The target is a YcgL domain-containing protein from Idiomarinaceae, and the sequence used may be just one domain of it.

Target sequence: MLVRILRSPKKADTYLYLPLKAEIDELPEVLQGLFTPEQLVTKLSITPERQLARISGVKLLEHLNTEGYYLQVPPPVVSLLRTPE

The site includes a helical stretch carrying Pro28, Glu29, Val30, Leu31 and Leu34, the loop residues Lys10 and Lys11, and a segment that runs from helical His63 and Glu67 through strand residues Tyr70 and Leu71 to Val73. The binder is a nanobody of 123 residues, numbered sequentially rather than by an antibody scheme.

Starting design: QVQLVESGGGLVQAGGSLRLSCAASGADIYEMAVTWFRQAPGKEREFVAAVITIVDFDTYLPSVKGRFTISRDNAKNTVYLQMSSLKPEDTAVYYCGGFNVYSFRPSSKYPYWGQGTQVTVSS

Predicted complex (target, then binder):
């Protein structure tokens, strides 16, 4: 699957993964606000075997195929252990 | 099962204030995006304000910015909408809706909705 990755101009270390041809105007309004103006990080092909820093390709494809996006947020600074996928 | 329940609506004079509550159960608001909408008779449902708790991001409809403030109390699993300087055009049924940012389902933008609370602003 071809994917584009956006970086939030509003919050550090916050990214949105979308199918390449998906538009953010179809997402919930709060996500549109968080990623406007759009800041493209990169485009890449995602396969199940691909390992990303915080998520496996399998899990990312599940999100993109079911939710239509994947929101990557930083772990809470005060709260301790969240296991990324 | 996630449920959202609004409260705090009522009748208020123009220039007055009101605080709405959106109490969540079956999910932690820390992982949710929670949105306030409103719908006046004969009009389309309108976005008012939203928060994504985990990234501490909120956004507002421009016409309410500076008058309305969204906030949350994680211990009470509740999101608030503080409304100030109310105008008759703010009269509507107010709904809280939401989604879990990690497990959003594509069948709907906002899979969880409350029943609504009436806000009436008299002149």
């Amino acid at each position: 699957m071809l994917v584009r990755i956006l970086r939030s101009p509003k919050k550090a270390d916050t990214y949105l993964y979308l199918p390449l041809k998906a538009e953010i105007d179809e997402l919930p309004e709060v996500l549109q606000g968080l990623f406007t103006p759009e800041q493209l990080v990169t485009k890449l092909s995602i396969t199940p075997e691909r390992q990303l820093a915080r998520i496996s390709g399998v899990k990312l494809l599940e999100h993109l195929n079911t939710e239509g996006y994947y929101l990557q947020v930083p772990p809470p600074v005060v709260s301790l252990l969240r296991t990324p996928e | 099962q996630v449920q959202l329940v609004e409260s705090g609506g009522g009748l208020v004079q123009a220039g007055g204030s009101l605080r709405l509550s959106c109490a969540a159960s079956g999910a932690d608001i820390y992982e949710m995006a929670v949105t306030w909408f409103r719908q006046a008779p004969g009009k389309e449902r309108e976005f008012v304000a939203a928060v994504i708790t985990i990234v501490d991001f909120d956004t507002y409809l421009p016409s309410v910015k500076g008058r309305f403030t969204i906030s949350r109390d994680n211990a009470k699993n509740t999101v608030y909408l503080q409304m100030s300087s109310l105008k008759p055009e703010d009269t509507a049924v107010y709904y809280c809706g939401g989604f879990n940012v990690y497990s959003f389902r594509p069948s709907s933008k906002y899979p969880y909705w409350g029943q609504g609370t009436q806000v009436t602003v008299s002149s």

All structures and binding effects described here are computed, not measured. Each round makes its swaps on the template, the best design so far, and is compared with it. Swaps are always in the binder, and they come in pairs, so their separate effects often stay uncertain.

Round 1 makes F99S and F104L in CDR3. Phe99 rests against the target's Pro28, Val30 and Leu31, while Phe104 only grazes its Glu67. Predicted binding is reduced, and the variant has no reliable docked position. Replacing a large nonpolar ring with a small hydroxyl probably leaves that greasy patch uncovered, though F104L may contribute.

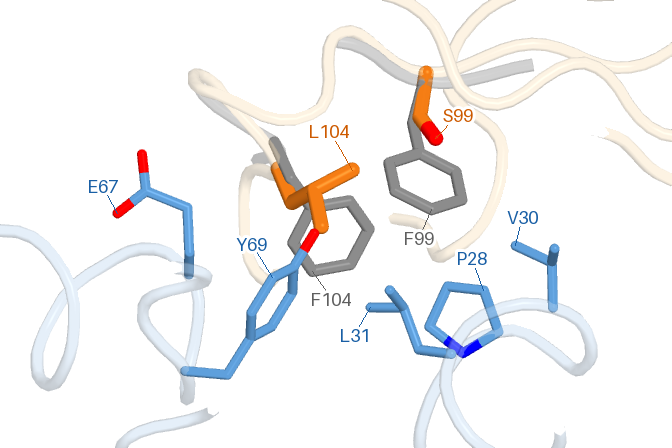
F99S and F104L, laid onto the template's pose near Pro28, Val30, Leu31 and Glu67, with old side chains gray, new ones orange and target residues blue. Here and below, any dashes link polar atoms that lie close in one sampled model; the text follows the consensus of the predictions, so the two can differ.

Round 2 pairs D56Y in CDR2 with F104H. Asp56 hydrogen-bonds through its backbone to the target's Lys11, and Phe104 is at the edge of Glu67. Predicted binding is essentially unchanged, so the template stays. Tyr56 keeps the bond, which needs no particular side chain. His104 settles against the target's His63, Glu67 and Tyr70, but binder Arg105 loses its salt bridge to Glu67, so gains and losses may cancel.

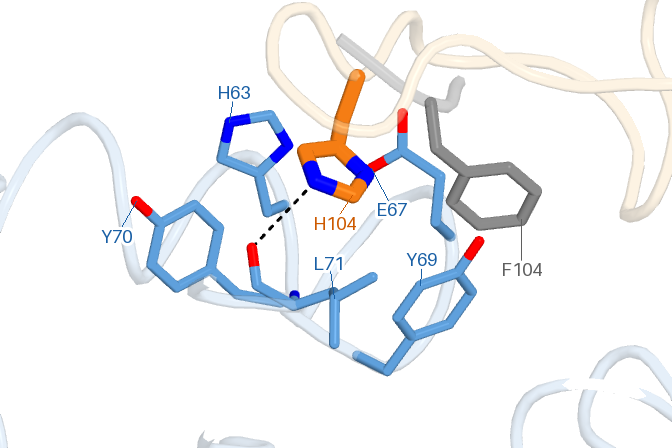
F104H near His63, Glu67 and Tyr70, with the old binder laid onto the new pose.

Round 3 tries F57L and F104V. Phe57, in CDR2, spans the target's Lys10, Lys11, Val30, Gly33 and Leu34, a much broader contact than Phe104 has with Glu67. Predicted affinity decreases sharply, and no dependable pose emerges. Leucine is nonpolar too, but may lack the flat face needed to bridge loop and helix.

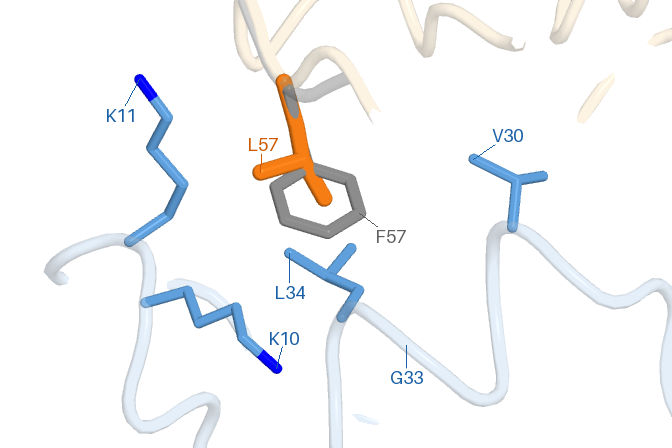
F57L beside the target's Lys10, Lys11, Val30, Gly33 and Leu34.

In round 4 the swaps are T53A and Y102G. Thr53, in CDR2, has no consistent partner, and Tyr102, in CDR3, lies on the target's Val73. The pair is predicted to be harmless, without displacing the template. Ala53 stays out of contact, Gly102 skims the target's His63, Glu67 and Tyr69, and the Arg105 salt bridge goes. Neither that bridge nor the ring at 102 seems essential here.

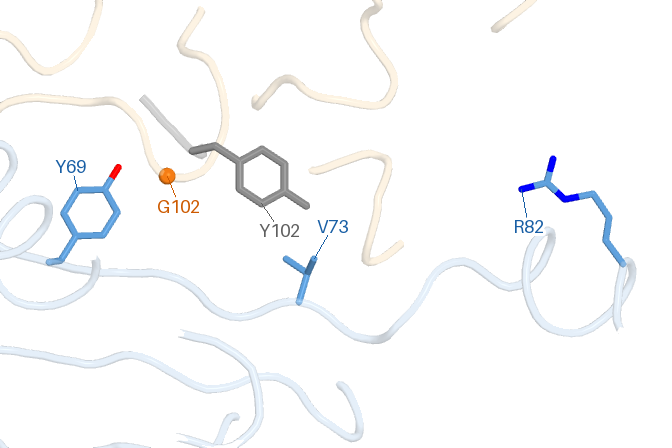
Y102G with the target's Tyr69, Val73 and Arg82.

Round 5 combines F104H with Y110K. Phe104 brushes Glu67, while Tyr110, in CDR3, covers the target's Pro28 and hydrogen-bonds to both the side chain and backbone of Glu29. Predicted binding is about unchanged, and neither swap is kept. Lys110 finds no lasting partner despite the nearby acid. His104 spreads over the target's His63, Glu67 and Tyr69 through Leu71, bonding to the Leu71 backbone, which may make up for the loss.

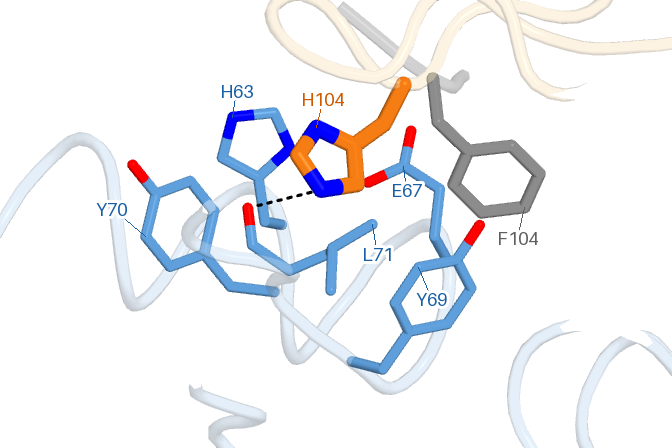
F104H against His63, Glu67, Tyr69, Tyr70 and Leu71, with the old binder laid onto the new pose.

Round 6 brings F99V and P106D, both in CDR3. Phe99 covers the target's Pro28, Val30 and Leu31, and Pro106 lightly meets Thr66 and Glu67. The pair is predicted to be very harmful, and the binder cannot be placed with confidence. Valine may be too short to reach the patch, and aspartate near Glu67 could add charge repulsion.

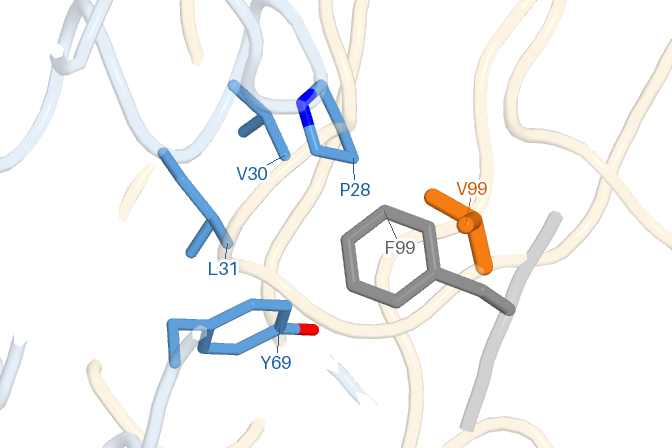
F99V, laid onto the template's pose near Pro28, Val30, Leu31 and Tyr69.

Round 7 takes F57A with F104L, changing the ring that spans the target's Lys11 loop and Val30 helix, and the ring that grazes Glu67. Predicted affinity decreases, again with no trustworthy pose. A methyl group probably cannot cover what Phe57 does. The drop is smaller than in round 3, however, so side-chain size at 57 is not the whole explanation.

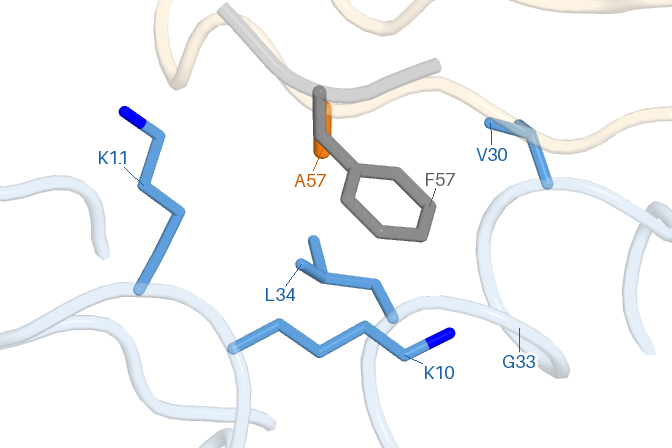
F57A facing Lys10, Lys11, Val30, Gly33 and Leu34.

Round 8 introduces I52L and P106R. Ile52, in CDR2, leans on the target's Val30, and Pro106 is marginally in touch with Thr66 and Glu67. Predicted binding is greatly improved, and this variant becomes the template. The new residues do little directly: Leu52 skims the target's Val30, Leu31, Leu34 and Leu71, and Arg106 has no stable contact. Around them, binder Val55 gains Leu34, Val101 forms a backbone hydrogen bond to Tyr69, and Tyr102 moves from Val73 to Tyr70, while Phe99 loses Val30 and Leu31. Moving the branch at 52 or removing the proline's constraint may let the loops reseat, but neither swap can be credited alone.

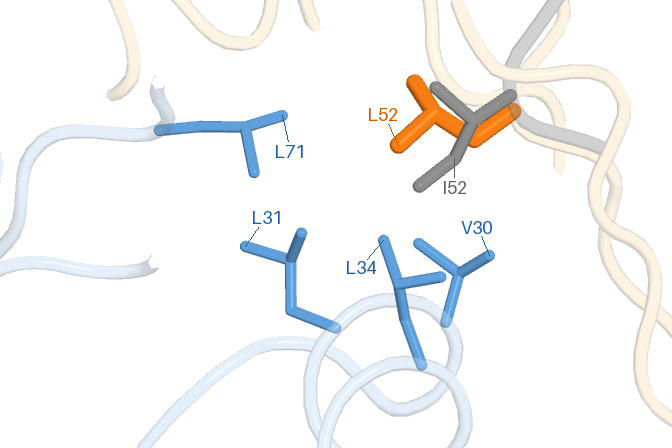
I52L among the target's Val30, Leu31, Leu34 and Leu71.

Round 9 applies F99Y and Y110R. In this template Phe99 sits on the target's Pro28, and Tyr110 hydrogen-bonds to Glu29. Predicted affinity decreases steeply. Tyr99 still meets Pro28, but Arg110 forms no persistent contact. The lost bond to Glu29 could be responsible, as could a hydroxyl placed beside a nonpolar patch.

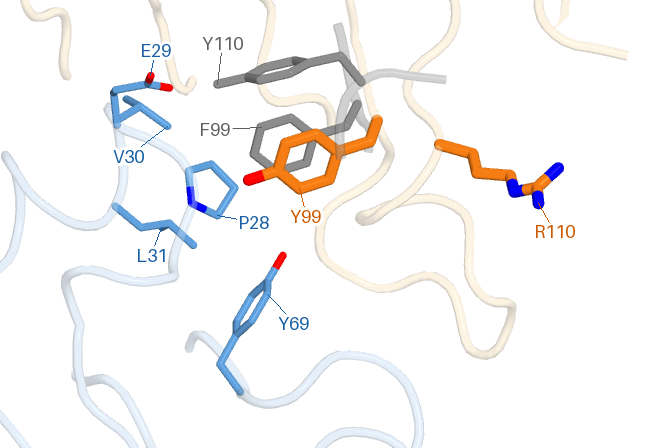
F99Y and Y110R near Pro28, Glu29, Val30 and Leu31.

Round 10 joins V101F to Y110R. Val101, in CDR3, makes the backbone bond to the target's Tyr69, and Tyr110 holds Glu29. Predicted binding is strongly reduced. Phe101 only brushes Tyr69 and Leu71, its backbone bond gone, and binder Tyr102 lets go of Tyr70 and the Leu71 backbone. The bulky ring may lever the loop off the strand, although Arg110, again without a partner, is common to this round and the previous one.

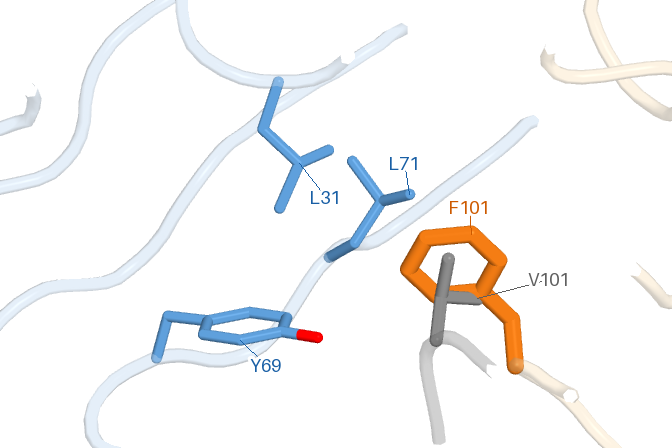
V101F next to Leu31, Tyr69 and Leu71.

Round 11 turns to CDR2 with I54W and V55F. Ile54 touches the target's Val73, and Val55 touches Leu34 and Val73. These swaps are predicted to be very harmful. Trp54 adds Leu71 and Phe55 adds Lys11, Thr14 and Pro74, yet binder Asp56 and Phe57 both lose their hold on Lys11. The larger rings seem to gain surface by displacing their neighbours.

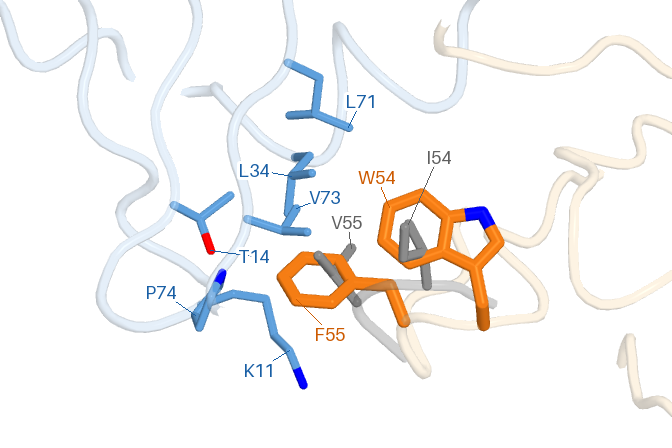
I54W and V55F among Lys11, Thr14, Leu34, Leu71, Val73 and Pro74.

Round 12 makes I54V and Y110F, trimming a methyl from the residue on the target's Val73 and a hydroxyl from the one bonded to Glu29. Predicted affinity decreases. Val54 keeps Val73, and Phe110 lies on Pro28 without the hydrogen bond. Binder Val101 and Tyr102 also lose their bonds to the target's Tyr69 and Leu71, suggesting that CDR3 slips from its seat.

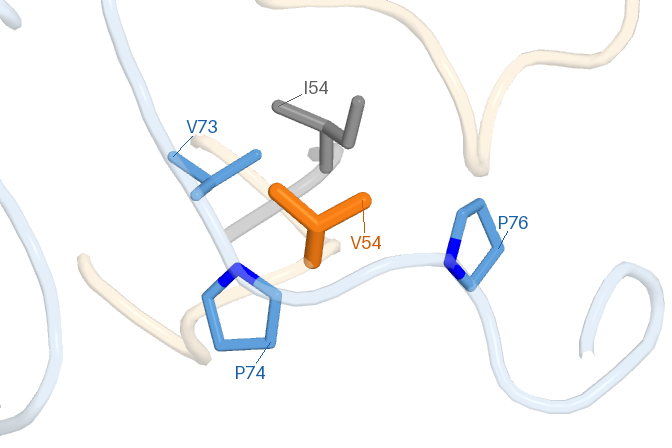
I54V near Val73, Pro74 and Pro76.

Round 13 pairs Y102N with Y110F. Tyr102 lies against the target's Tyr70 and bonds to the Leu71 backbone, while Tyr110 bonds to Glu29. Predicted binding is more or less unchanged, and the template stands. Phe110 is left with faint contacts. Asn102 preserves the Leu71 bond and, along with binder Ser103, makes a backbone bond to Glu67. These may offset the missing hydroxyl at 110, which is evidently not indispensable.

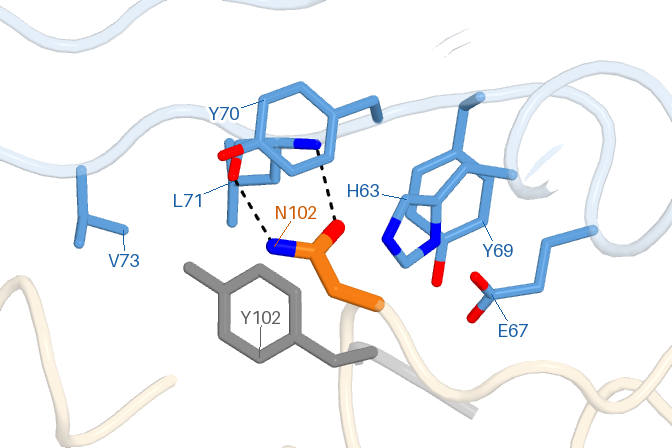
Y102N beside His63, Glu67, Tyr70 and Leu71.

Round 14 tries A33G and F104G. Ala33, in CDR1, scarcely reaches the target's Val30, whereas Phe104 now rests on Pro28, Glu67 and Tyr69. The pair is predicted to be helpful, and both swaps enter the template. Gly33 has no regular contact, Gly104 makes a backbone hydrogen bond to Glu67, and binder Leu52 and Phe99 regain Val30, with Phe99 also recovering Leu31. Removing side chains plausibly lets the binder sit closer, and glycine's flexibility may help the loop present its backbone.

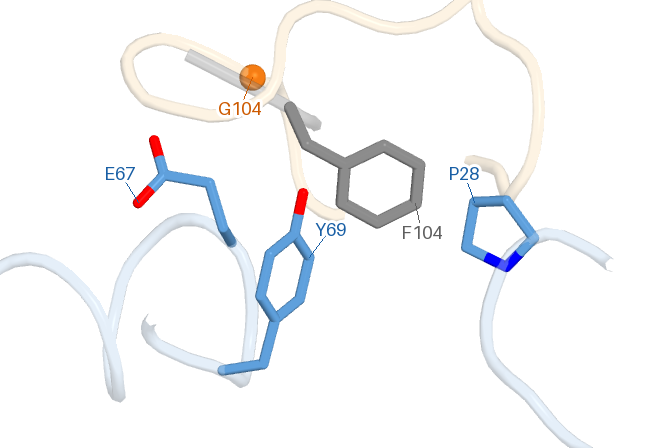
F104G with the target's Pro28, Glu67 and Tyr69.

Round 15 changes CDR3 with N100L and R105K. Asn100 only skims the target's Tyr69, and Arg105 does the same at Thr66. Predicted affinity increases, making this the new template. Leu100 remains just in reach of Tyr69, and Lys105 lightly touches Thr66 and Glu67. Such small differences in contact do not explain the gain.

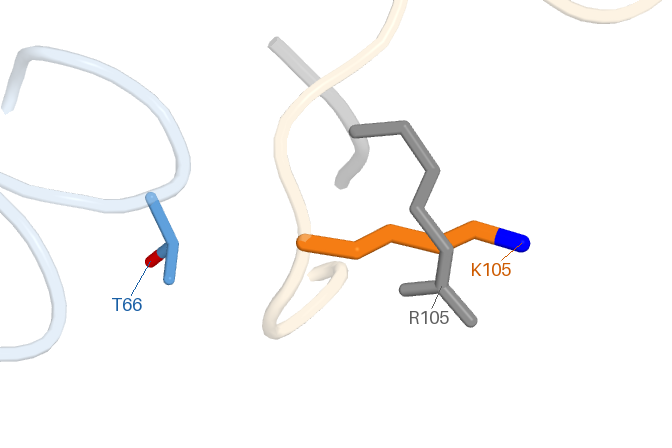
R105K near the target's Thr66.

Round 16 combines D56Y and F57L. Asp56 has its backbone bond to the target's Lys11, and Phe57 still reaches from Lys10 and Lys11 to Val30, Gly33 and Leu34. Predicted binding is reduced by a wide margin. Tyr56 retains the bond, but Leu57 gives up Lys10 and Gly33. Since D56Y was tolerated in round 2 and F57L also featured in the large drop of round 3, losing the ring is the likelier cause.

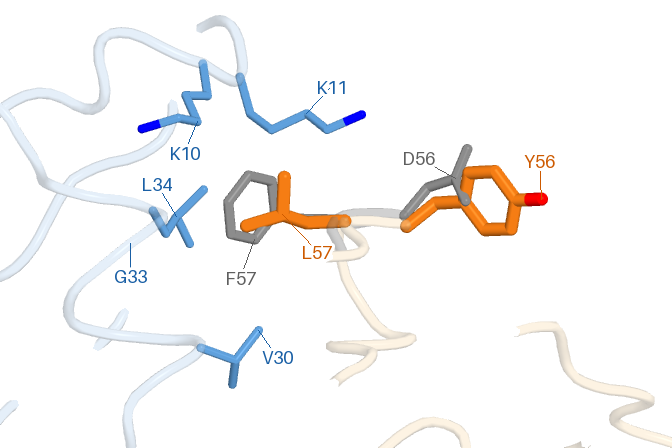
D56Y and F57L beside Lys10, Lys11, Val30, Gly33 and Leu34.

Round 17 makes Y102G and S103R. Tyr102 lies against the target's His63 and Tyr70 and bonds to the Leu71 backbone, and Ser103 bonds through its own backbone to Glu67. The pair is predicted to be harmful. Gly102 and Arg103 both make backbone bonds to Glu67, but the tyrosine's contacts vanish, as does the bond from binder Val101 to Tyr69. Y102G was tolerated in round 4, so position 102 may matter more now that it engages the strand.

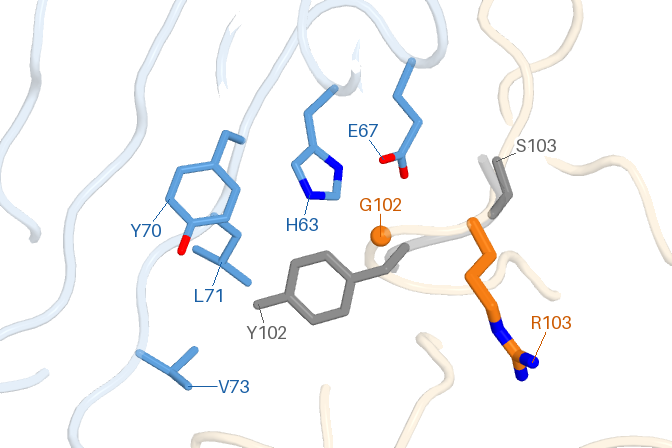
Y102G and S103R near His63, Glu67, Tyr70 and Leu71.

Round 18 uses Y102G with S103K, again replacing the ring on the target's His63 and Tyr70 and the serine bonded to Glu67. Once more, predicted affinity decreases. The new residues bond to Glu67 through their backbones, and Val101 loses Tyr69. Neither lysine nor arginine forms a salt bridge from 103. The shared glycine is a reasonable suspect, though a long cation may also fit poorly.

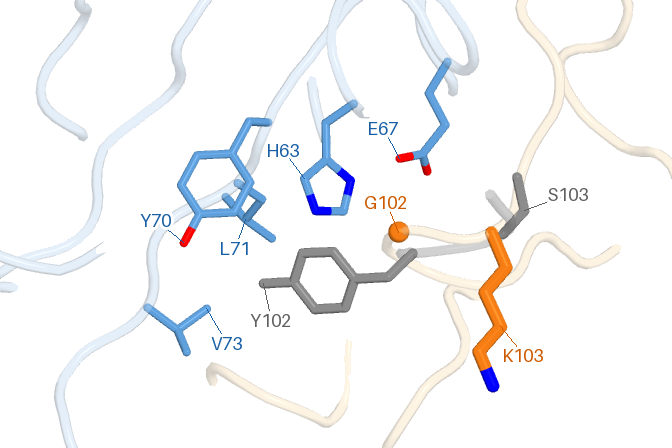
Y102G and S103K near His63, Glu67, Tyr70 and Leu71.

Round 19 moves a hydroxyl with F57Y and Y102F. Phe57 bridges the target's Lys11 loop and Val30 helix, and Tyr102 contacts His63, Tyr70 and the Leu71 backbone. Predicted binding is reduced. Tyr57 keeps the ring's contacts and adds a hydrogen bond to the target's Gly33 backbone, while Phe102 loses the Leu71 bond and sits only loosely. That loss may outweigh the new bond, though a cost from burying the hydroxyl at 57 is also possible.

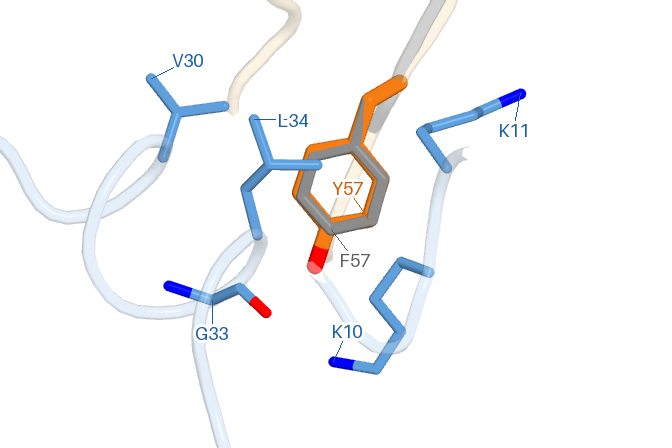
F57Y against Lys10, Lys11, Val30, Gly33 and Leu34.

The best design overall is the template from round 15, carrying A33G, I52L, N100L, F104G, R105K and P106R. Its predicted binding is greatly improved over the start, and its interface is modelled with confidence.

Final design: QVQLVESGGGLVQAGGSLRLSCAASGADIYEMGVTWFRQAPGKEREFVAAVLTIVDFDTYLPSVKGRFTISRDNAKNTVYLQMSSLKPEDTAVYYCGGFLVYSGKRSSKYPYWGQGTQVTVSS

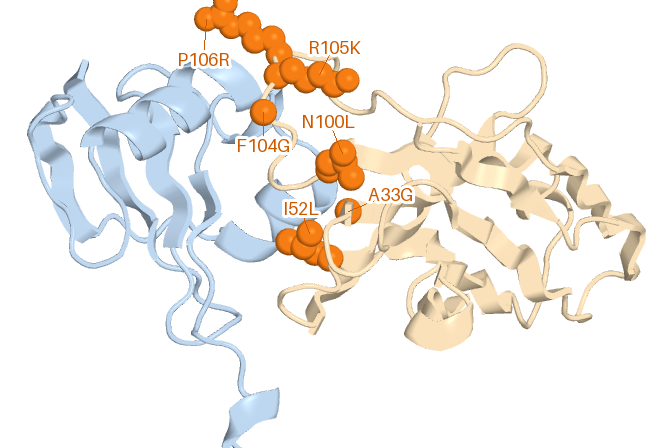
The final complex, with the target pale blue, the binder pale orange and side chains that differ from the start as orange spheres.

Against this target, the predictions favor nonpolar cover for the helix around Val30. Binder Phe57 joins that helix to Lys10 and Lys11, and Phe99 covers Pro28, Val30 and Leu31; every variant replacing either phenylalanine fares worse. Modestly sized aliphatic residues fill in around them, with Leu52 on Val30, Ile54 and Val55 on Val73, and Val101 on Leu71.

Along the target's Glu67 to Leu71 segment, the predictions favor close hydrogen bonding, much of it from the backbones of binder Val101, Ser103 and Gly104. Position 102 appears to want a polar side chain that can reach the Leu71 backbone, tyrosine or possibly asparagine. At the rim, binder Arg106 bonds to the Asn65 backbone, Lys109 pairs with Glu29, and Tyr110 engages Pro28 and Glu29, though its loss can apparently be offset.

With the caution that paired swaps blur the blame, the predictions argue against shrinking 57 or 99, putting bulky rings at 54, 55 or 101, and stripping 102 to glycine once it engages the strand. They also give no support for adding positive charge at 103 or 110 simply because a target glutamate is near.